Antibody variants against a BRCT domain-containing protein

The target is a BRCT domain-containing protein, or one domain of it: MIVGVQGTSSFDDYKVFLRAMGVALSGMPENDEYFYIYSAGPAKVNAMVMEFVNVSEKGMKSRGKKIKMYKVAPSWIAENFSEINYFAFLSKPSESNSKLVSEAQLNNVEVGIFKY

The starting antibody Fv, numbered sequentially along each chain: VH: EVQLVQSGAEVKKPGSSVKVSCKASGGIFSRHGFSWVRQAPGQGLEWMGGITPRKDTTNYAQKFQGRVTITADESTSTAYMELSSLRSEDTAVYYCARGVGATIIRLESWGQGTLVTVSS VL: NFMLTQPHSVSESPGKTVTISCTRSSGGSIHPLVYWYQQRPGSAPTTVIYRANKRPSGVPDRFSGSIDSSSNSASLTISGLKTEDEADYYCQSVDNSTNNVVFGGGTKLTVL

Here is the predicted structure of the unmutated complex.
């Protein structure tokens, strides 16, 4: 399973981030070997993804699964939605959605919008 | 069904240029990325570059930077690859390939190939 | 850009299993954006595996793929080999920073 993630610079709620990851994991096929997160930042969101990967790695390995992250530019996400199973967008309620949200929808990629 | 029909074989002299066309049918042309891949006789596949028409984005392999130009014409549903300053080692079959959606990395459909022969 | 290294050739008997390796070197870690293509003589390549281990519609389930982070490699495995599987096989991946495509050198599979 390949997950795209993007947040806003003001987003800082790790509990909401974990809820987004929980939704993504619930969509993972039983026989899939990997859960890979392509994070488009910003730095705080990249750090949350890294923490989640580090904490989850042992539990995933015990299930025969691998978990990793890669940092990518937002443009990489936009160009490669065909390869992404789920896109999570994280922001405060007052903030507009990223252009990536509408582009994911145009490409029939499942989108989670997590506003705090 | 998607079909990619390429222009016919060409014989070129060293120092000249070649422009290969790739006409796509099926689907919406601007929603797809296109890659150009060549194969010299008895050799492997070599990626030259790709275009994402909707994003107006081109990517070129470093080896071909400055010699290759990849373009697309939405009105004719045709992608183009032009290679300049031809050498004998540019003798190859040139393929266009259409990506799944806008991507240039997951190639689902390939043209029939265009043989370009460079000889003096 | 990184390199993808494949064995030049492999051979095996009908009904047996073969594994073709694809090792990433000269930069970066292997990741699930790995694609495998089959090319018969005189033909354009066709996809047999996408995203490391997925089969396109119409590809037999005797074709499978995997990745191994510890060896920084991907593998194509073909079980129950048939004479029709005799072809060249290419792995392919992408540089996420440049969106550049990289092919492996190719492997000639002979079915004896």
């Amino acid at each position: 399973m390949i997950v795209g993630v993007q947040g806003t610079s003001s987003f800082d709620d790790y509990k909401v981030f974990l809820r987004a990851m929980g939704v993504a994991l619930s969509g993972m096929p039983e026989n899939d070997e990997y859960f890979y997160i392509y994070s488009a930042g910003p730095a705080k969101v990249n750090a949350m993804v890294m923490e989640f990967v580090n904490v989850s790695e042992k539990g995933m390995k015990s299930r025969g699964k691998k978990i990793k992250m890669y940092k990518v530019a937002p443009s990489w996400i936009a160009e490669n939605f065909s390869e992404i199973n789920y896109f999570a967008f994280l922001s405060k309620p007052s903030e507009s959605n990223s252009k990536l949200v509408s582009e994911a929808q145009l490409n029939n990629v499942e989108v989670g919008i997590f506003k705090y | 069904e998607v079909q990619l029909v390429q222009s016919g074989a060409e014989v070129k002299k060293p120092g000249s240029s070649v422009k290969v066309s790739c006409k796509a049918s099926g689907g919406i042309f601007s929603r797809h990325g296109f890659s150009w891949v060549r194969q010299a006789p008895g050799q492997g596949l070599e990626w030259m570059g790709g275009i994402t028409p909707r994003k107006d984005t081109t990517n070129y392999a470093q080896k071909f930077q400055g010699r290759v130009t990849i373009t697309a014409d939405e009105s004719t549903s045709t992608a183009y690859m032009e290679l300049s300053s031809l050498r004998s080692e540019d003798t190859a079959v040139y393929y266009c390939a259409r990506g799944v959606g806008a991507t240039i990395i997951r190639l689902e459909s390939w043209g029939q190939g265009t043989l370009v022969t460079v000889s003096s | 850009n990184f390199m993808l290294t494949q064995p030049h050739s492999v051979s095996e008997s009908p009904g047996k299993t073969v594994t073709i390796s694809c090792t990433r070197s000269s930069g970066g870690s292997i990741h699930p954006l790995v694609y495998w293509y089959q090319q018969r003589p005189g033909s354009a390549p066709t996809t047999v595996i996408y995203r490391a281990n997925k089969r396109p519609s119409g590809v037999p389930d005797r074709f499978s793929g995997s990745i191994d982070s510890s060896s920084n490699s991907a593998s194509l495995t073909i079980s129950g080999l048939k004479t029709e599987d005799e072809a060249d096989y290419y792995c392919q991946s992408v540089d996420n920073s440049t969106n550049n495509v990289v092919f492996g050198g190719g492997t000639k599979l002979t079915v004896l």

All structures and binding outcomes here are computed predictions, not measurements.

Problem. What does tryptophan in place of light-chain Asn53, in CDR-L2, do?

Solution. The variant is predicted to bind worse, so the starting design remains the parent sequence, the best so far and the basis of the next variant. Asn53 has no steady target contact, and the tryptophan variant cannot be placed reliably, so contacts leave the loss unexplained.

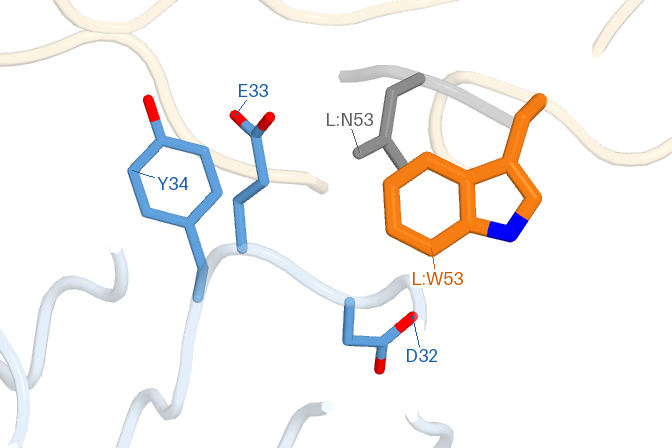
Tryptophan in place of light-chain Asn53 near target Asp32, Glu33 and Tyr34, with the old side chain gray, the new one orange and target residues blue. Dashes in these pictures mark polar contacts in a single prediction; the discussion ignores those that don't recur across predictions.

Problem. How do histidine in place of heavy-chain Val100 and arginine in place of heavy-chain Thr103, both in CDR-H3, fare?

Solution. Predicted affinity falls sharply, and the parent sequence stays. Val100 rests against target Ser82 and hydrogen-bonds to it through the backbone. Thr103 pairs backbone to backbone with target Glu79 and hydrogen-bonds to Asn80. The larger side chains may not fit so close to this helix, but the modelled complex is uncertain and neither replacement can be blamed alone.

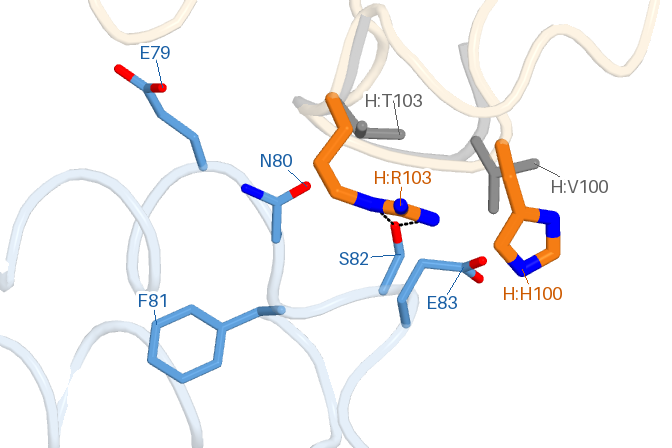
Histidine in place of heavy-chain Val100 and arginine in place of Thr103, beside target Glu79 through Glu83.

Problem. What follows from tryptophan in place of light-chain Pro32 (CDR-L1) with histidine in place of light-chain Arg51 (CDR-L2)?

Solution. This variant is predicted to bind far worse and is dropped. Pro32 lies against target Tyr34 and Tyr36, while Arg51 forms a salt bridge with target Glu83 and a hydrogen bond to the Ser82 backbone. No dependable structure shows what takes their place, and the two effects cannot be separated.

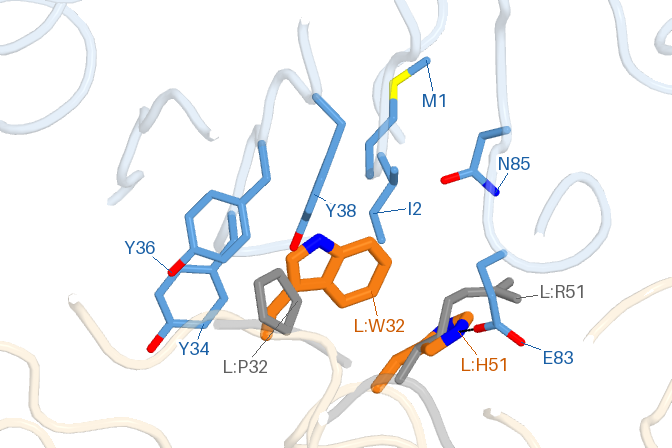
Tryptophan in place of light-chain Pro32 and histidine in place of Arg51, near target Tyr34, Tyr36 and Glu83.

Problem. What is the effect of glutamine in place of light-chain Lys54, in CDR-L2?

Solution. Predicted affinity is about the same, and the parent sequence is kept. Neither residue touches the target consistently, which probably explains why removing the charge matters little.

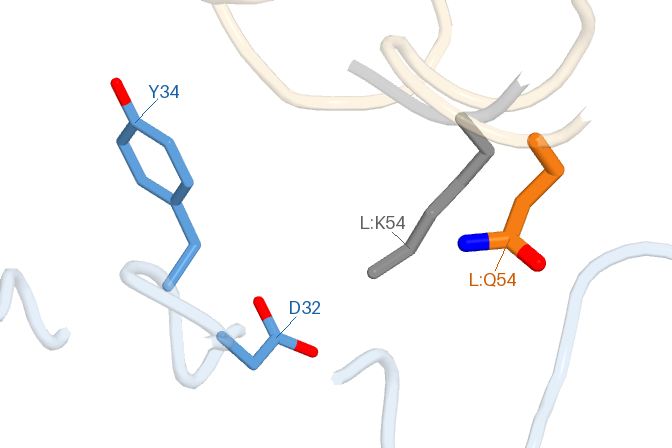
Glutamine in place of light-chain Lys54, with target Asp32 and Tyr34.

Problem. How does lysine in place of heavy-chain Arg106, in CDR-H3, compare?

Solution. It is predicted to bind far worse, so arginine stays. Arg106 both lies against target Glu83 and forms a salt bridge with it. Lysine keeps the charge, yet yields no reliable binding arrangement. This suggests that arginine's reach or its flat guanidinium group, which can donate several hydrogen bonds, matters beyond charge alone.

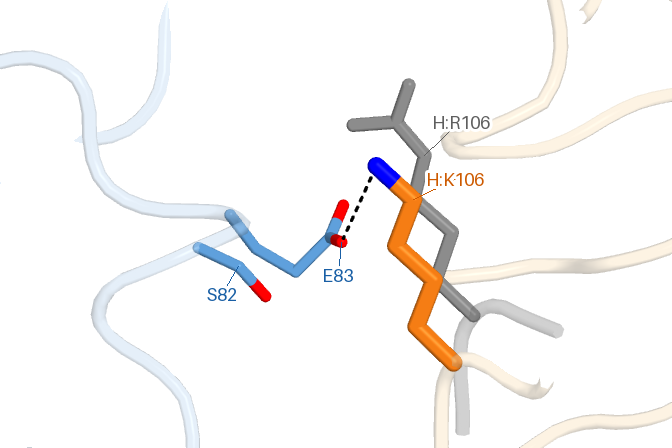
Lysine in place of heavy-chain Arg106, with target Ser82 and Glu83.

Problem. What about tyrosine in place of heavy-chain Arg106?

Solution. Predicted affinity again falls steeply, and the parent sequence stands. Tyrosine offers a flat surface but cannot form a salt bridge with target Glu83, and its placement is unresolved. Taken with the lysine variant, this points to a need for both arginine's shape and its charge.

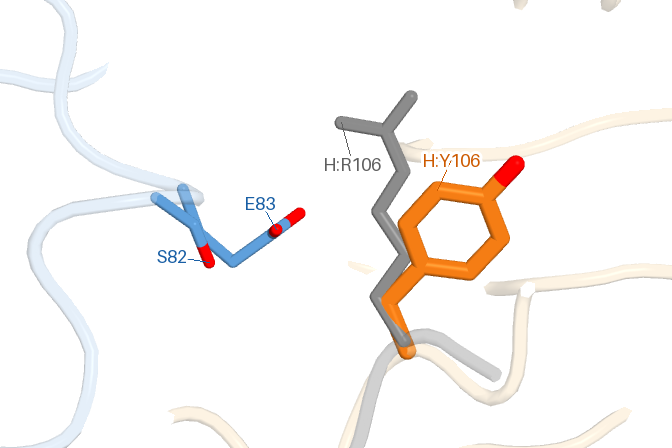
Tyrosine in place of heavy-chain Arg106, overlaid on the parent structure beside target Ser82 and Glu83.

Problem. What happens with arginine in place of heavy-chain Thr57 (CDR-H2) and tryptophan in place of light-chain Leu33 (CDR-L1)?

Solution. The pair is predicted to bind worse and is set aside. Thr57 only grazes target Glu79, whereas Leu33 nestles among target Ile2, Trp76 and Glu83. Tryptophan may overfill that space, but there is no trustworthy structure to check, and the arginine could also contribute.

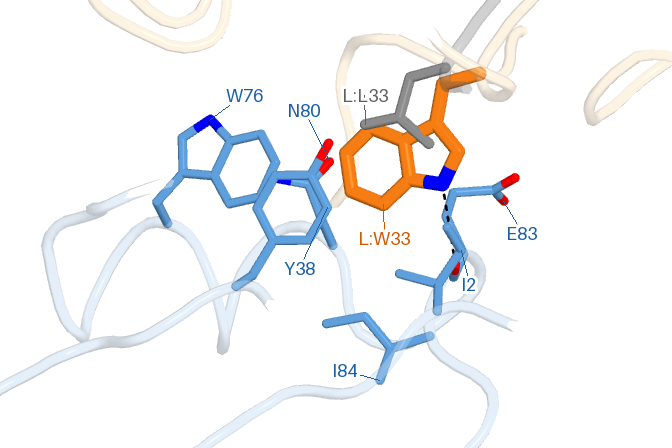
Tryptophan in place of light-chain Leu33, among target Ile2, Tyr38, Trp76 and Glu83.

Problem. How does a variant with asparagine in place of heavy-chain Thr103 and serine in place of light-chain His31 (CDR-L1) fare?

Solution. Predicted affinity falls a long way, and neither replacement is kept. His31 lies against target Tyr36 and Tyr70 and hydrogen-bonds to Tyr38, while Thr103 holds target Glu79 and Asn80. Serine is probably too small to cover those rings, though with both patches altered and the complex poorly defined, the cause stays open.

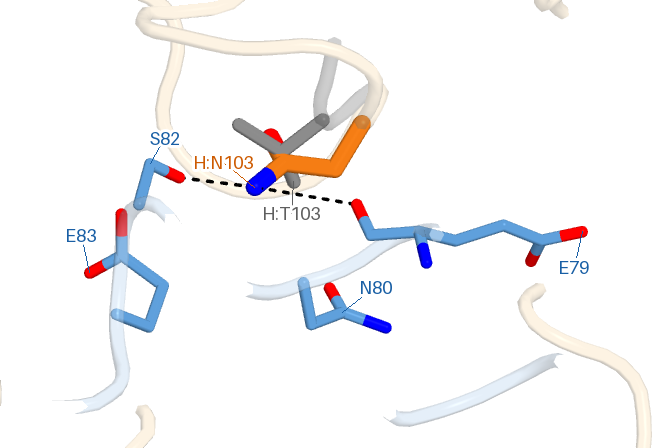
Asparagine in place of heavy-chain Thr103, near target Glu79, Asn80, Ser82 and Glu83.

Problem. What do aspartate in place of light-chain Ser29 (CDR-L1) and leucine in place of light-chain Asn96 (CDR-L3) do?

Solution. The variant is predicted to bind better and becomes the parent sequence. Ser29 only brushes target Lys68 and Tyr70, whereas aspartate forms a salt bridge with Lys68. Asn96 rests on target Tyr38, and leucine extends that contact to Tyr70 and Trp76, a nonpolar side chain suiting an aromatic patch. Light-chain Pro32 loses its contact with target Tyr34. Either replacement, or both, could account for the gain.

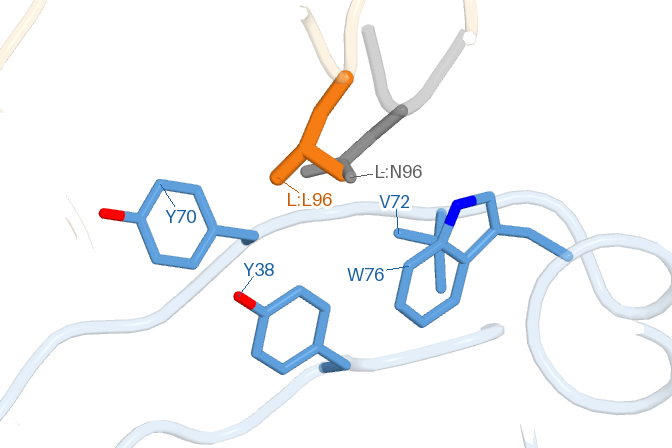
Leucine in place of light-chain Asn96, with target Tyr38, Tyr70, Val72 and Trp76.

Problem. What is the effect of isoleucine in place of light-chain Lys54?

Solution. Predicted binding is essentially unchanged, so lysine remains. It makes only glancing contact with target Asp32, and isoleucine finds no steady partner, so there seems to be little to lose or gain.

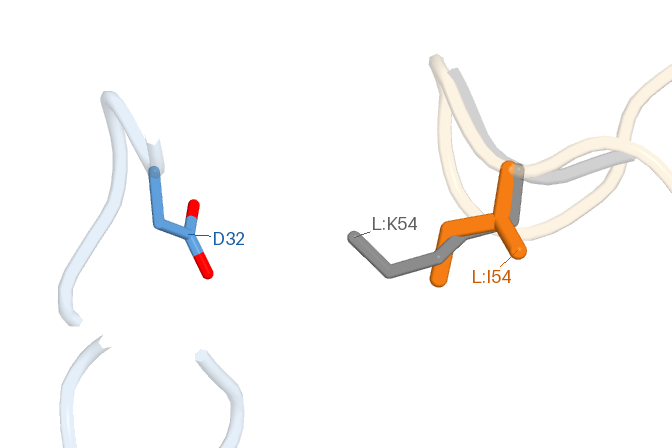
Isoleucine in place of light-chain Lys54, with target Asp32.

Problem. How does valine in place of heavy-chain Thr52, in CDR-H2, compare?

Solution. Predicted affinity falls, and the parent sequence stays. Thr52 skims target Glu79, while valine, similar in size but lacking the hydroxyl, has no steady contact. Heavy-chain Thr57 and Ala102 also lose contacts with target Glu79, and heavy-chain Val100 stops pressing on Ser82. New contacts with target Lys66, Trp76 and Glu83 apparently do not compensate. The hydroxyl may help position the heavy-chain loops.

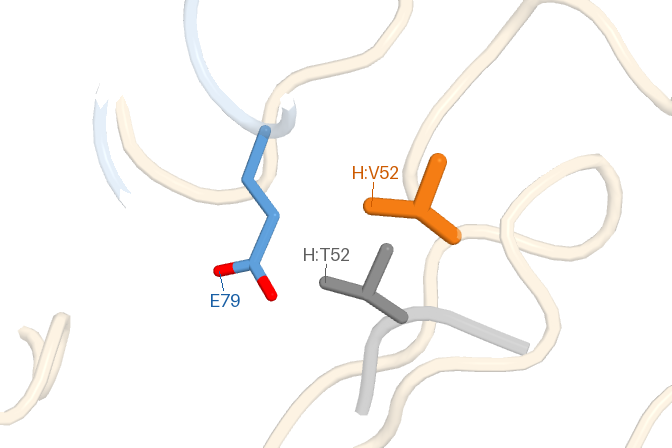
Valine in place of heavy-chain Thr52, with target Glu79.

Problem. What follows from arginine in place of light-chain Pro32 with histidine in place of light-chain Arg51?

Solution. Predicted affinity rises, and both replacements enter the parent sequence. Pro32 touches target Ile2 and Tyr36. Arginine keeps these and adds packing against target Tyr34, a salt bridge with Asp32, and hydrogen bonds to Tyr38 and the Tyr34 backbone. His51 gives up the Glu83 salt bridge and Ser82 hydrogen bond, but touches target Ile2 and Glu83 and hydrogen-bonds to the latter. Some heavy-chain contacts with target Glu79 and Ser82 are lost.

The same histidine fares badly alongside tryptophan at position 32. Although the parent sequence differs, this suggests that the tryptophan is at fault there, and that a flexible, positive side chain better suits these tyrosines and the nearby acid.

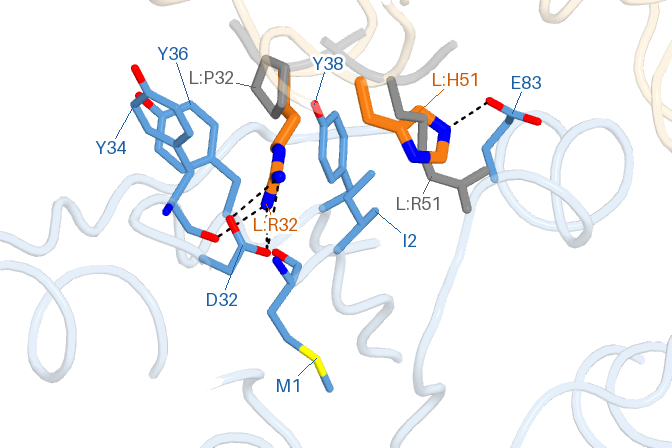
Arginine in place of light-chain Pro32 and histidine in place of Arg51, near target Ile2, Asp32, Tyr34, Tyr36 and Glu83.

Problem. What does phenylalanine in place of heavy-chain Lys55, in CDR-H2, do?

Solution. This variant is predicted to bind better and is carried forward. Lysine's salt bridge with target Glu103 gives way to a ring lying across Ala78, Glu79 and Glu103. Heavy-chain Arg54 takes over the salt bridge, so the gain plausibly comes from adding packing while preserving the charge pair. Heavy-chain Val100 and Thr103 also regain contacts with target Ser82 and Glu79, respectively.

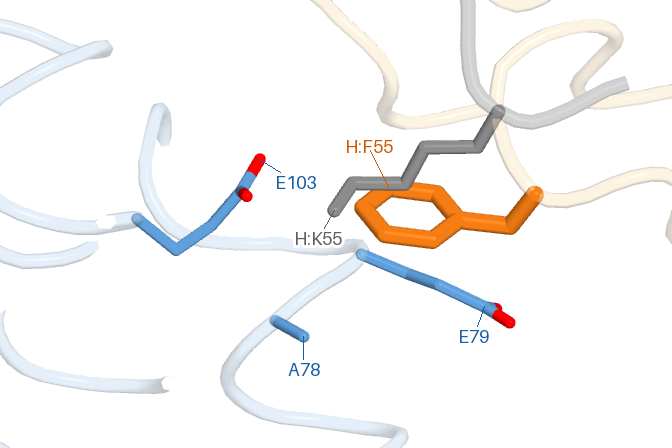
Phenylalanine in place of heavy-chain Lys55, with target Ala78, Glu79 and Glu103.

Problem. What happens with arginine back in place of light-chain His51?

Solution. Predicted affinity falls, so histidine stays. Arginine recovers its salt bridge with target Glu83 and its bond to the Ser82 backbone, but lacks histidine's contact with Ile2. Despite some gains elsewhere, light-chain Arg32 loses target Ile2 and its hydrogen bond to Tyr34, and light-chain Ile30 loses its bond to target Tyr70. In this setting, the smaller histidine may let CDR-L1 settle more closely.

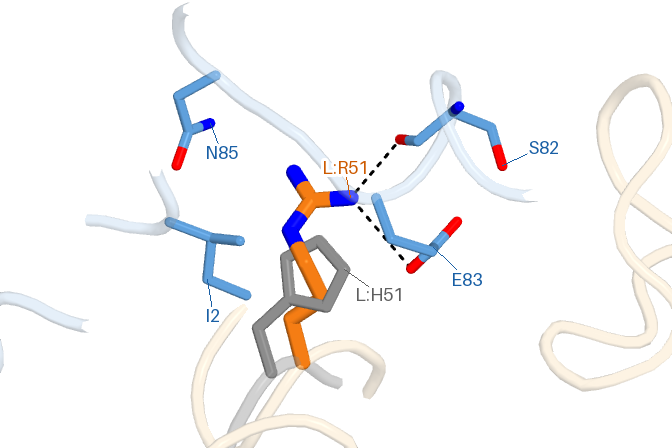
Arginine in place of light-chain His51, near target Ile2, Ser82 and Glu83.

Problem. How does glutamine in place of light-chain Lys54 fare in the current parent sequence?

Solution. It is predicted to bind about as well and is not adopted. Lys54 now forms a salt bridge with target Asp32, which glutamine hardly reaches. That bridge appears to add little, perhaps because light-chain Arg32 already pairs with the same aspartate.

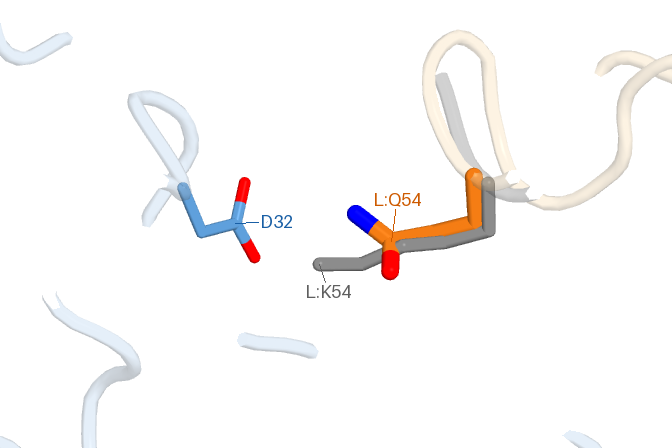
Glutamine in place of light-chain Lys54, with target Asp32.

Problem. What do lysine in place of heavy-chain Arg54 (CDR-H2) and aspartate in place of heavy-chain Thr103 do?

Solution. The variant is predicted to bind far worse, leaving the parent sequence unchanged. Arginine's salt bridge with target Glu103 disappears, as lysine only brushes Glu103 and Asn107. Aspartate still touches target Asn80, but trades threonine's hydrogen bonds to Glu79 and Asn80 for one to Ser82 and brings a negative charge near Glu83. Both the lost bonds and the repulsion could contribute.

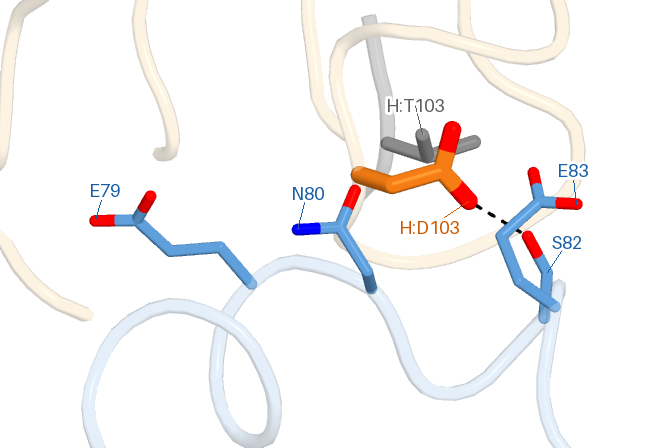
Aspartate in place of heavy-chain Thr103, near target Glu79, Asn80, Ser82 and Glu83.

Problem. What follows from histidine in place of heavy-chain Phe55 with tryptophan in place of light-chain Leu96?

Solution. Predicted affinity falls sharply, and neither replacement is kept. Phe55 covers target Ala78, Glu79 and Glu103, and Leu96 fits among target Tyr38, Tyr70, Val72 and Trp76. Histidine may be too polar or tryptophan too bulky, but the variant has no reliable structure and neither is tested alone.

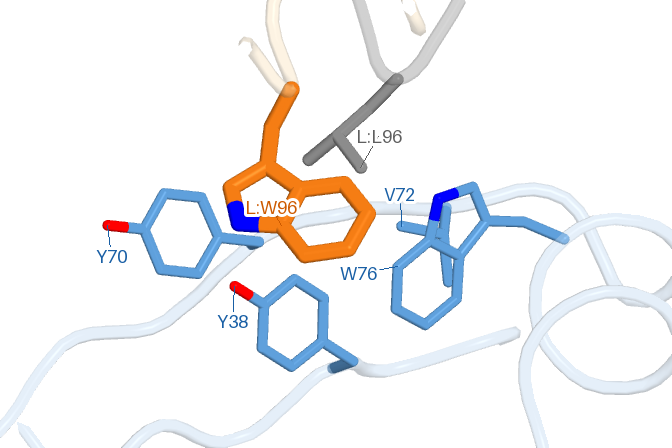
Tryptophan in place of light-chain Leu96, with target Tyr38, Tyr70, Val72 and Trp76.

The best design overall carries light-chain Asp29, Arg32, His51 and Leu96 together with heavy-chain Phe55. It is predicted to bind far better than the starting design, and its interface is modelled with confidence.

Its sequence is: VH: EVQLVQSGAEVKKPGSSVKVSCKASGGIFSRHGFSWVRQAPGQGLEWMGGITPRFDTTNYAQKFQGRVTITADESTSTAYMELSSLRSEDTAVYYCARGVGATIIRLESWGQGTLVTVSS VL: NFMLTQPHSVSESPGKTVTISCTRSSGGDIHRLVYWYQQRPGSAPTTVIYHANKRPSGVPDRFSGSIDSSSNSASLTISGLKTEDEADYYCQSVDLSTNNVVFGGGTKLTVL

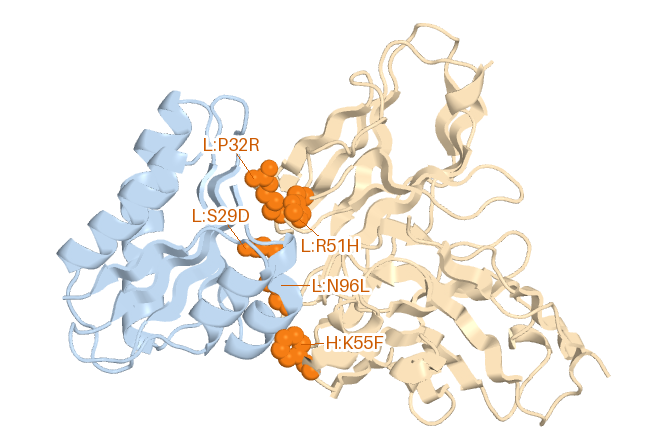
The whole final complex, with the target pale blue, the antibody pale orange and side chains that differ from the start as orange spheres.

On the target's strands, the predictions favor covering the aromatic surface. Light-chain Leu96 supplies a medium-sized nonpolar side chain for target Tyr38 and Tyr70 and nearby Val72 and Trp76, and light-chain His31 adds a ring that can hydrogen-bond. Light-chain Arg32 runs along target Tyr34 and Tyr36 to reach Asp32. The separate contributions of Leu96 and Arg32 remain uncertain, as does that of light-chain Asp29, whose salt bridge is not among the final contacts.

On the helices, they favor heavy-chain Arg106 and, alongside Arg32, light-chain His51 against target Glu83. Compact heavy-chain Val100 and Thr103 hydrogen-bond along target Glu79 to Ser82, with the hydroxyl-bearing heavy-chain Thr52 nearby. Target Glu103 is best met by aromatic heavy-chain Phe55 beside positive Arg54, whereas light-chain position 54 tolerates the replacements tried.

The predictions disfavor replacing heavy-chain Arg106, even with lysine, and removing the hydroxyl of heavy-chain Thr52. Every variant that replaces heavy-chain Thr103 or introduces a light-chain tryptophan is also predicted to bind worse. Most of those carry a second replacement, but they argue for caution with very bulky side chains in snug sites and with negative charge near target Glu83.